# Reading a minibinder's interface with a Legionella immunoglobulin-like protein

The starting design is a helical minibinder of 72 residues, set against a Legionella protein with a bacterial immunoglobulin-like domain.

Target sequence: MKKRIPGIFGFGLILLSALGNAGTQPKFSIINTVRPPALIAPGDIVGAQYLVTNNTLITRELTLVPLTGVQQITAGPNACQNPFVLAHGQSCFLNLVFNSNFANGVHNGPEICKTVAGGGNVPSQFLCSQPSRTDLLNITVQ

Starting binder: QQQMSFAQFQRRFNQMMKLIRKLAGPGLSDEEILAIAAQFFPGGFSPAQEAYIREYLRRRREEEEEEEDDDD

The two are predicted to dock like this:
């Protein structure tokens, strides 16, 4: 957010956010930036990346809900940690790897929730978001 | 994974390193890469697996020095 330039610049940023989430206003935006293959062979390891944004009005501590076969990578530029903290409007890159040796596929998520107070990386049941339908993880092992 | 064949380990480790480079970028240190590998293989590494990882990282460093001359 640039405060040195009056008014007009802030307007442009708001419009971009609205275009990225037409129809609904999720608590946390989770937008696919690297898409995995939909069909993989047994034993294959594939990656996905999402941009996660806190759309709520306060700073949140967030975590990934565990998915069988899916692991989070916490290294890299602006990578989401586990747990991770985002102020209002802040984003990080959620880096994921699906390993087909531990699951026959994955067909939902990633789901991001606020943490349980005092729980570390334990997801709360009540403040969660997933990607839009077209951005859900959808990997079949054949 | 501690039970997988060494050839299977090599293939998976190589695939995972290619993906990590794509997702997290090429500039990760050896320590960062080892931390990621430990997340993926939480049972630890046999001595043979550790030797493979060290040799992989050494060759990766040499290939980074060669990236100026992109012949591949």

The binder's first helix lies along target strand residues Val34, Ile45, Val46, Gln49 and Asn95. Its second helix reaches target Gln71 through Ala75, as well as Ile45 and Val97. All structures and changes in binding described here are computed, not measured. Each mutant is made from the current lead and compared with it, beginning with the starting design.

## 1. Leu23Ile

Binder Leu23, in helix 1, rests against target Val34 and Asn95 and makes a backbone hydrogen bond to Gln49. Is Leu23Ile predicted to be the better binder?

No, it is predicted to be worse, and it finds no reliable placement. Isoleucine branches closer to the backbone, so shape may matter here as well as hydrophobicity.

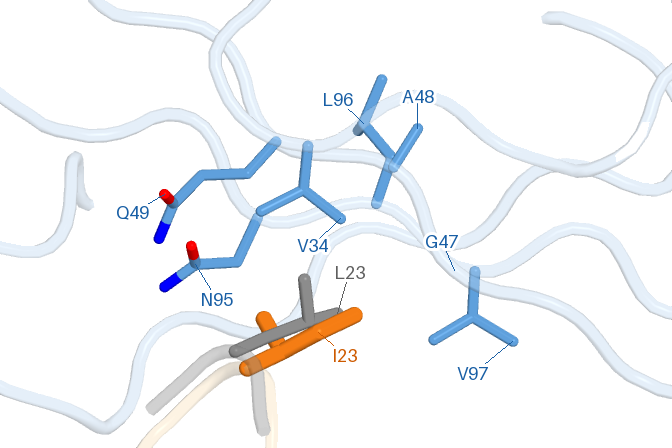
Leu23Ile near target Val34, Gln49 and Asn95, with the old side chain gray, the new one orange and target residues blue. In every panel, a dashed line is a polar contact in that particular model; some don't hold up in repeat predictions, and the text doesn't count them.

## 2. Gln1Met

Gln1, at the binder's tip, leans on target Phe102. What affinity change is expected from Gln1Met?

None to speak of. Methionine only grazes Phe102, suggesting that this terminal contact contributes little.

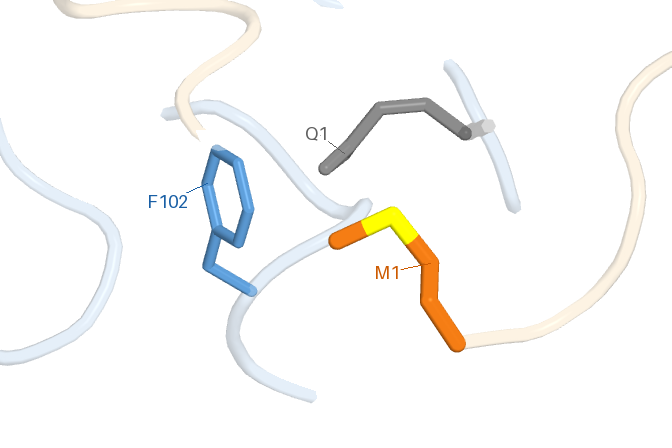
Gln1Met beside target Phe102, with the old binder laid onto the new pose.

## 3. Arg12His, Gln15Lys and Gln39His

In binder helix 1, Arg12 contacts target Ile45, and Gln15 brushes Gly43, Asp44 and Ile45. Binder Gln39, in helix 2, hydrogen-bonds with target Gln71 and Gln72. Is this mutant predicted to be affinity-enhancing, affinity-reducing or neutral?

Affinity-reducing, with no dependable bound structure. Disturbing Gln39's hydrogen bonds is a possible cause, but the changes cannot be separated.

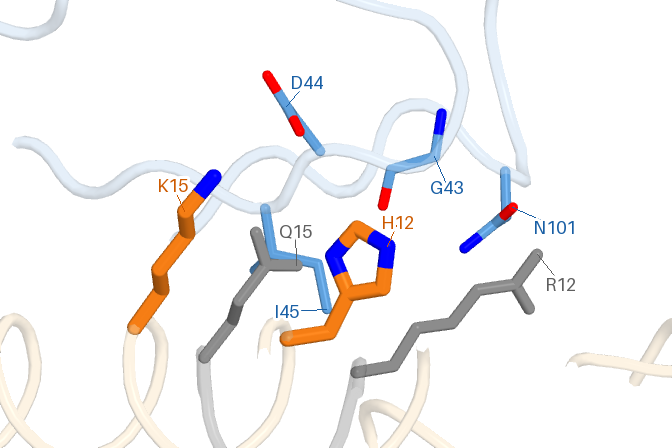
Arg12His and Gln15Lys near target Gly43, Asp44, Ile45 and Asn101.

## 4. Phe40Glu

Binder Phe40, in helix 2, sits against target Ile45 and Val97. How does Phe40Glu bind in the model, compared with the current lead?

More weakly, and its position is uncertain. Burying a carboxylate against two hydrophobic side chains is probably costly.

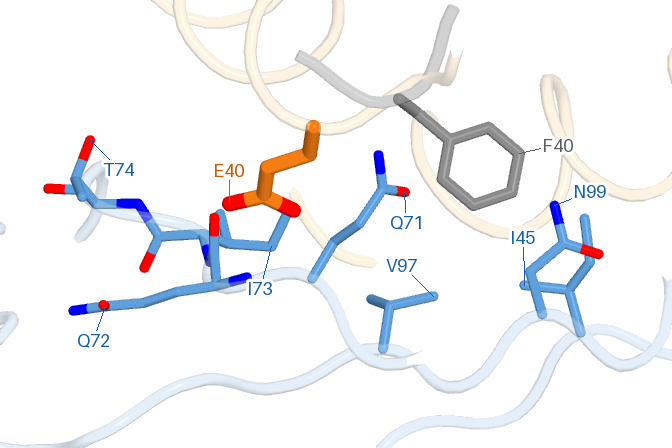
Phe40Glu near target Ile45 and Val97, with the mutant laid onto the earlier design's pose.

## 5. Leu19His

Binder Leu19, in helix 1, covers target Ile45 and Val46. Would Leu19His be expected to improve on the current lead?

No, it is predicted to be a poorer binder, without a well-defined pose. A polar ring likely suits this nonpolar stretch badly.

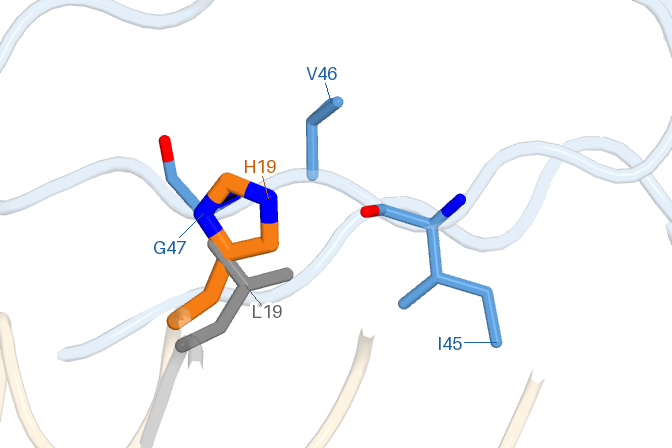
Leu19His beside target Ile45, Val46 and Gly47.

## 6. Leu19Phe, Glu32Val and Phe40Met

Binder Leu19 and Phe40 share target Ile45, while Glu32, in helix 2, skims target Ala75. Is predicted binding lower or higher after these changes?

Essentially the same, though the binder shifts. Phe19 meets target Val34, Gly47, Ala48 and Asn95 through Val97, Met40 meets Ile73 and Val97, and Val32 has no lasting contact. Binder Arg11 gains a salt bridge to target Asp44, but binder Leu23 loses Val34 and its bond to Gln49, and Leu28 loses Ala75. Gains and losses appear to cancel.

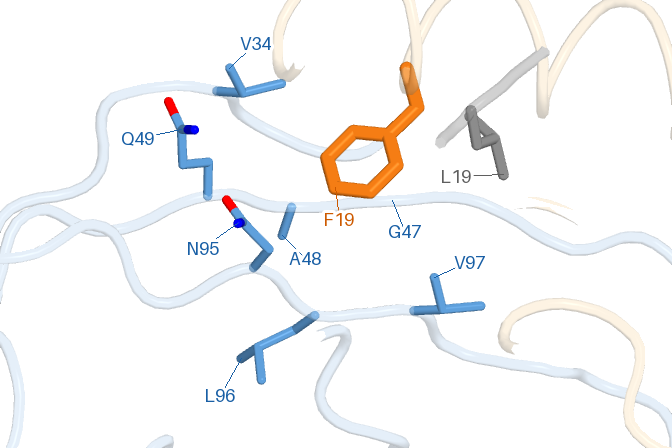
Leu19Phe among target Val34, Gly47, Ala48, Asn95 and Val97.

## 7. Gln15Met

Binder Gln15 lightly touches target Gly43, Asp44 and Ile45. Is Gln15Met predicted to bind better?

No, it is predicted to be comparable. Methionine settles against Asp44, but nonpolar contact with a charged residue probably offers little.

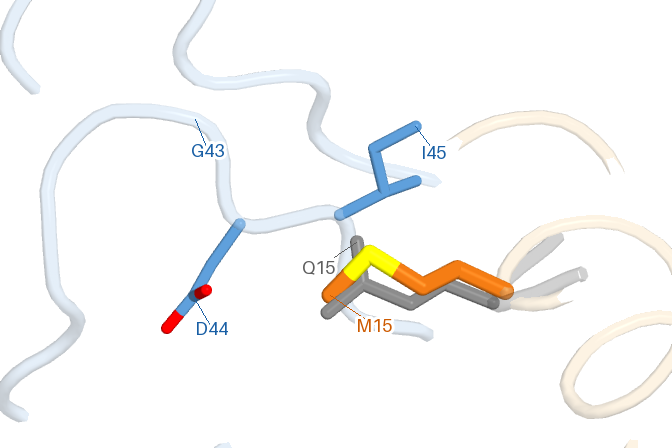
Gln15Met beside target Gly43, Asp44 and Ile45.

## 8. Glu32Met

Binder Glu32 has only a glancing contact with target Ala75. What is the expected affinity change for Glu32Met?

A decrease, and the complex is no longer modelled with confidence. So faint a contact does not explain the loss.

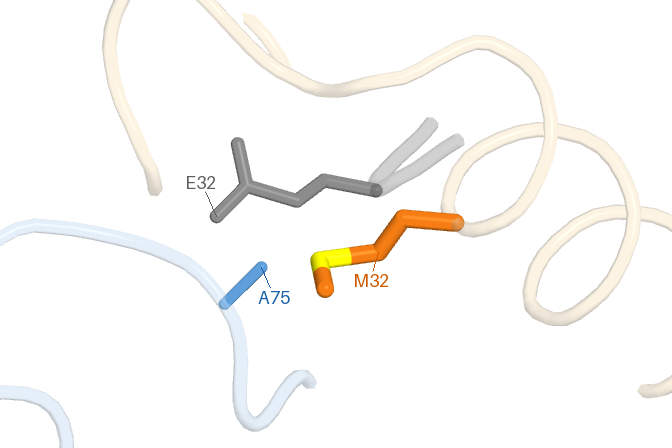
Glu32Met near target Ala75.

## 9. Leu23Arg

Binder Leu23 lies against target Val34 and Asn95, its backbone bonded to Gln49. Should Leu23Arg be classed as raising, lowering or preserving predicted affinity?

Lowering it, with no clear docking position. A long, charged side chain is probably hard to accommodate against Val34 and the neighboring strands.

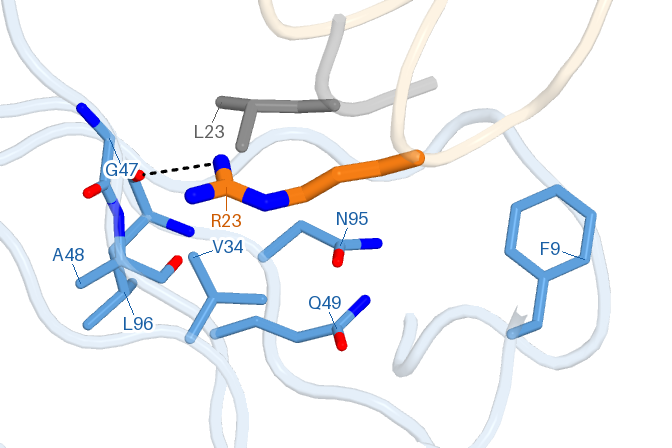
Leu23Arg near target Val34, Gln49 and Asn95.

## 10. Phe40Ile

The ring of binder Phe40 contacts target Ile45 and Val97. How is Phe40Ile predicted to bind, relative to the current lead?

Far more tightly, and it becomes the current lead. Ile40 keeps both contacts and adds a backbone hydrogen bond to target Asn99, while binder Gln15 gains a hydrogen bond to target Asp44. The smaller hydrophobic side chain may let the binder seat closely enough for these bonds to form.

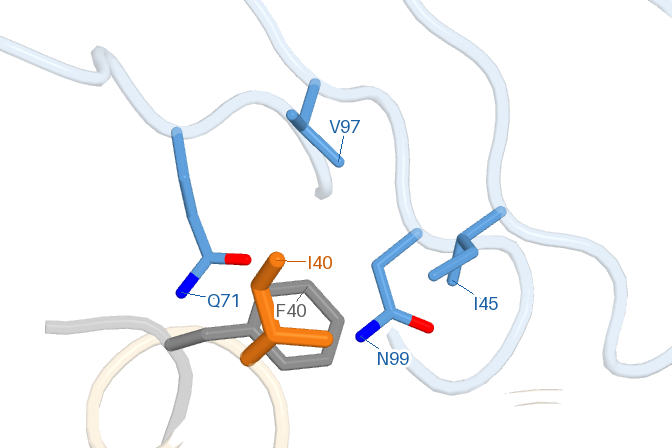
Phe40Ile among target Ile45, Gln71, Val97 and Asn99.

## 11. Leu19Val, Leu23Val and Ala24Arg

Along binder helix 1, Leu19 covers target Ile45 through Gly47, Leu23 meets Val34, Gln49 and Asn95, and Ala24 grazes Ala75 through Pro77 and Asn95. Is this mutant expected to be a better binder than the current lead?

No, it is predicted to be much poorer and cannot be placed reliably. Valines favor helices less than leucines, and arginine may crowd the target loop, but no single cause is isolated.

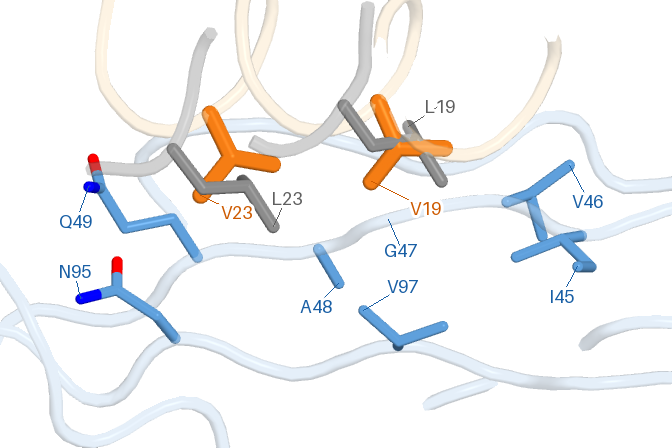
Leu23Val and Leu19Val along target Ile45 through Gln49, Asn95 and Val97.

## 12. Met16Leu, Leu23Ile and Leu28Ser

Binder Met16, in helix 1, has no persistent target contact. Leu23 meets target Val34, Gln49 and Asn95, and Leu28, in the following loop, touches Ala75. Do these changes lower or raise predicted binding?

They lower it greatly, and the binder moves. Ile23 retains only Asn95, and neither Leu16 nor Ser28 holds the target. Binder Gln39 trades its bond to target Gln72 for bonds to Thr74, and Gln15 loses its bond to Asp44. Leu23Ile, already unfavorable alone, probably contributes.

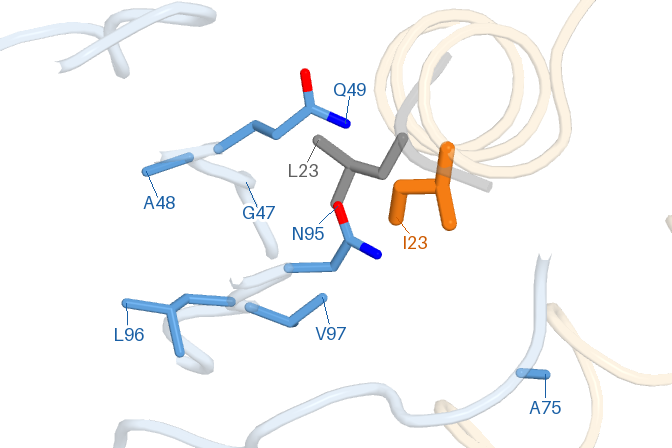
Leu23Ile near target Gly47, Ala48, Gln49 and Asn95.

## 13. Met16Gln

Binder Met16 makes no consistent contact with the target. Is Met16Gln predicted to be the better binder?

No, it is predicted to be far worse, with an uncertain pose. Interface contacts do not explain this; methionine may support the binder's own fold.

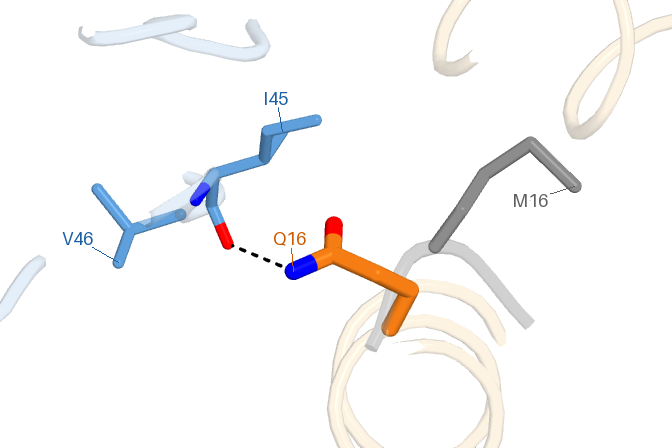
Met16Gln near target Ile45 and Val46.

## 14. Gln15Tyr

In the current lead, binder Gln15 hydrogen-bonds to target Asp44 and the backbone of Ile45. What affinity change is expected from Gln15Tyr?

A large decrease, with no trustworthy placement. A rigid ring probably cannot reproduce those bonds. Methionine was tolerated here, but it is flexible and was tried before the bonds appeared.

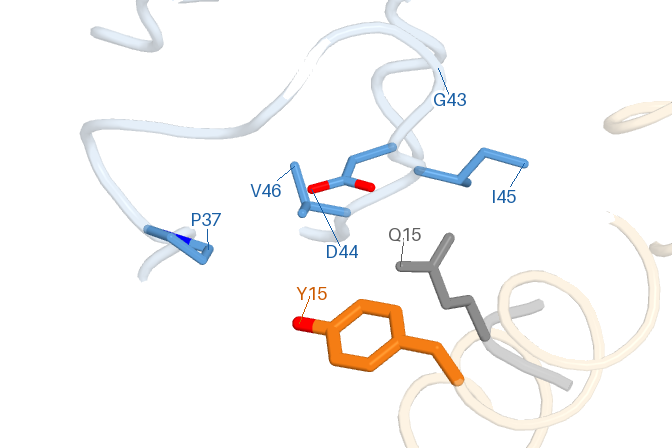
Gln15Tyr near target Gly43, Asp44 and Ile45.

## 15. Ala7Pro, Arg12Gln and Leu19Ala

In binder helix 1, Ala7 has no regular target contact, Arg12 touches target Gly43 and bonds to its backbone, and Leu19 covers Ile45 through Gly47. Is the predicted effect affinity-enhancing, affinity-reducing or neutral?

Affinity-enhancing, and this mutant becomes the current lead. Gln12 keeps the Gly43 contacts, touches Ile45 and hydrogen-bonds to target Asn101. Ala19 only brushes Val46 and Gly47, and Pro7 stays clear of the target. Binder Leu23 gains target Gly47 and Ala48, and Gln15 nestles against Asp44. The new bond and a closer-lying helix may both help, though no change earns the credit alone.

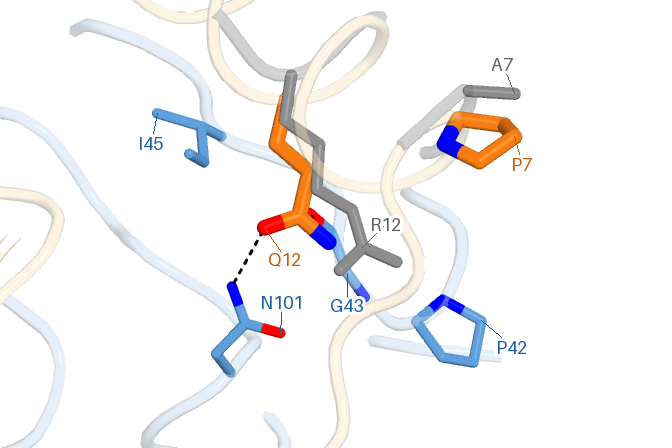
Arg12Gln and Ala7Pro, with target Pro42, Gly43, Ile45 and Asn101.

## 16. Ala19His, Leu23Tyr and Gln39His

Binder Ala19 skims target Val46 and Gly47, Leu23 sits among Val34, Gly47 through Gln49 and Asn95, and Gln39 bonds with Gln71 and Gln72. How does this mutant's modelled binding compare with the current lead's?

It is much weaker, and no convincing complex emerges. Rings at 19 and 23 may crowd the strands, and histidine at 19 was unfavorable before, but the individual effects are unknown.

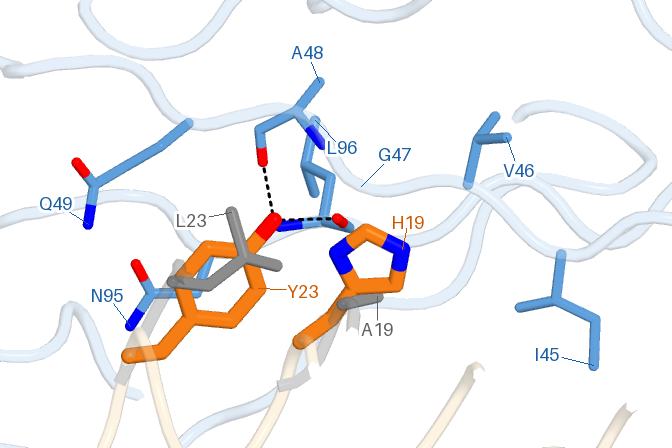
Leu23Tyr and Ala19His along target Ile45 through Gln49 and Asn95.

## 17. Glu50Gln

Binder Glu50, in helix 3, lies away from the interface. Would Glu50Gln be expected to bind better?

No, the two are predicted to be on par. Gln50 also stays off the target, so the lost charge seems unimportant.

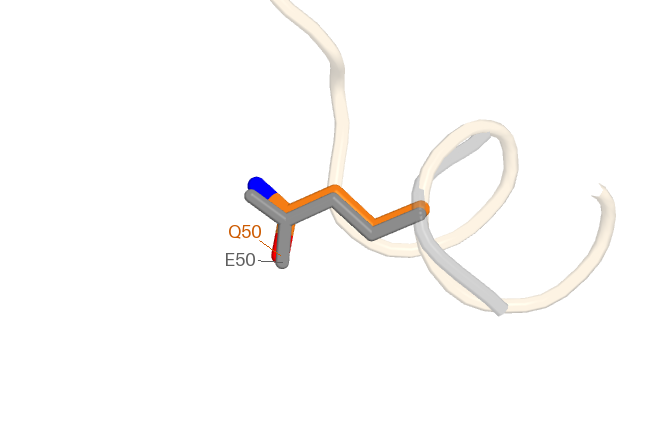
Glu50Gln, with no target residue close enough to be drawn.

## 18. Leu28Trp

Binder Leu28 rests on Ala75 in a target loop. Is predicted binding lower or higher after Leu28Trp?

Much lower, although tryptophan reaches target Ile73, Ala75 and Gly76. Binder Ile36 and Ile40 also gain contacts there, but Ile40 loses its bond to target Asn99, and Gln12 no longer presses against Gly43. The bulky ring may improve local packing at the expense of the binder's overall seating.

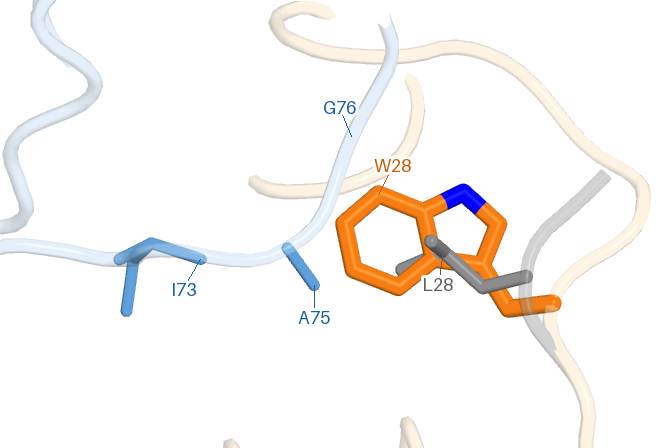
Leu28Trp against target Ile73, Ala75 and Gly76.

## 19. Leu23Lys

Binder Leu23 contacts target Val34, Gly47 through Gln49 and Asn95, with a backbone bond to Gln49. Is Leu23Lys predicted to be the better binder?

No, it is predicted to be far worse and lacks a reliable pose. As with arginine, a charge probably fits poorly in this snug, uncharged site.

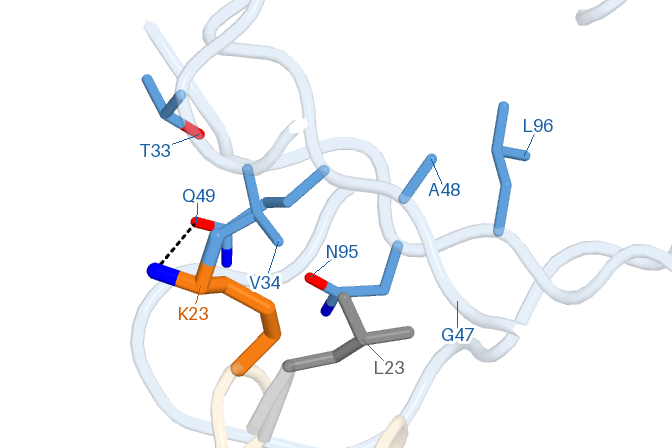
Leu23Lys near target Val34, Gly47, Ala48, Gln49 and Asn95.

## What the target wants

The best design is mutant 15, which carries Ala7Pro, Arg12Gln, Leu19Ala and Phe40Ile. Its interface is modelled confidently, and it is predicted to bind far better than the start.

Final binder: QQQMSFPQFQRQFNQMMKAIRKLAGPGLSDEEILAIAAQIFPGGFSPAQEAYIREYLRRRREEEEEEEDDDD

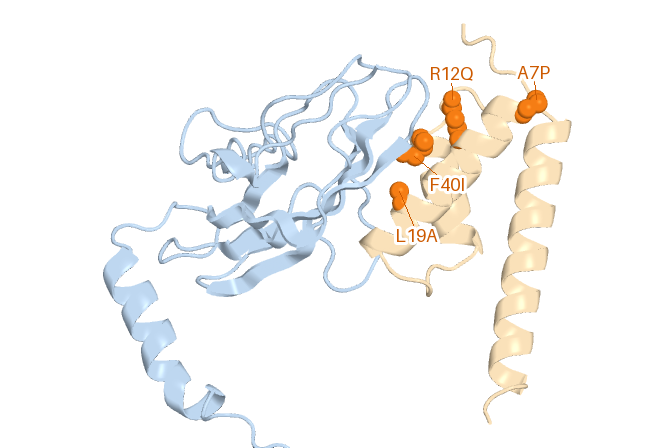
The final complex, with the target pale blue, the binder pale orange and side chains that differ from the start as orange spheres.

The predictions favor two aliphatic anchors on the binder: leucine at 23, against target Val34, Gly47 through Gln49 and Asn95, and isoleucine at 40, against target Val97 and Gln71 with a backbone bond to Asn99. Binder Leu28, Ile36, Phe41 and Pro42 add nonpolar contacts with target Ala75, Ile73, Ile45 and Phe102, respectively.

Around these, the favored design has polar partners. Binder Arg11 and Gln15 engage target Asp44, Gln12 bonds to Gly43 and Asn101, and Gln39 bonds with Gln71 and Gln72. Alanine suffices at binder position 19, at least alongside its companion changes.

The predictions argue against charge at binder positions 23 and 40, isoleucine at 23, histidine at 19 and large rings at 15 or 28. They also favor keeping Met16 and Glu32, although neither has target contacts that explain why.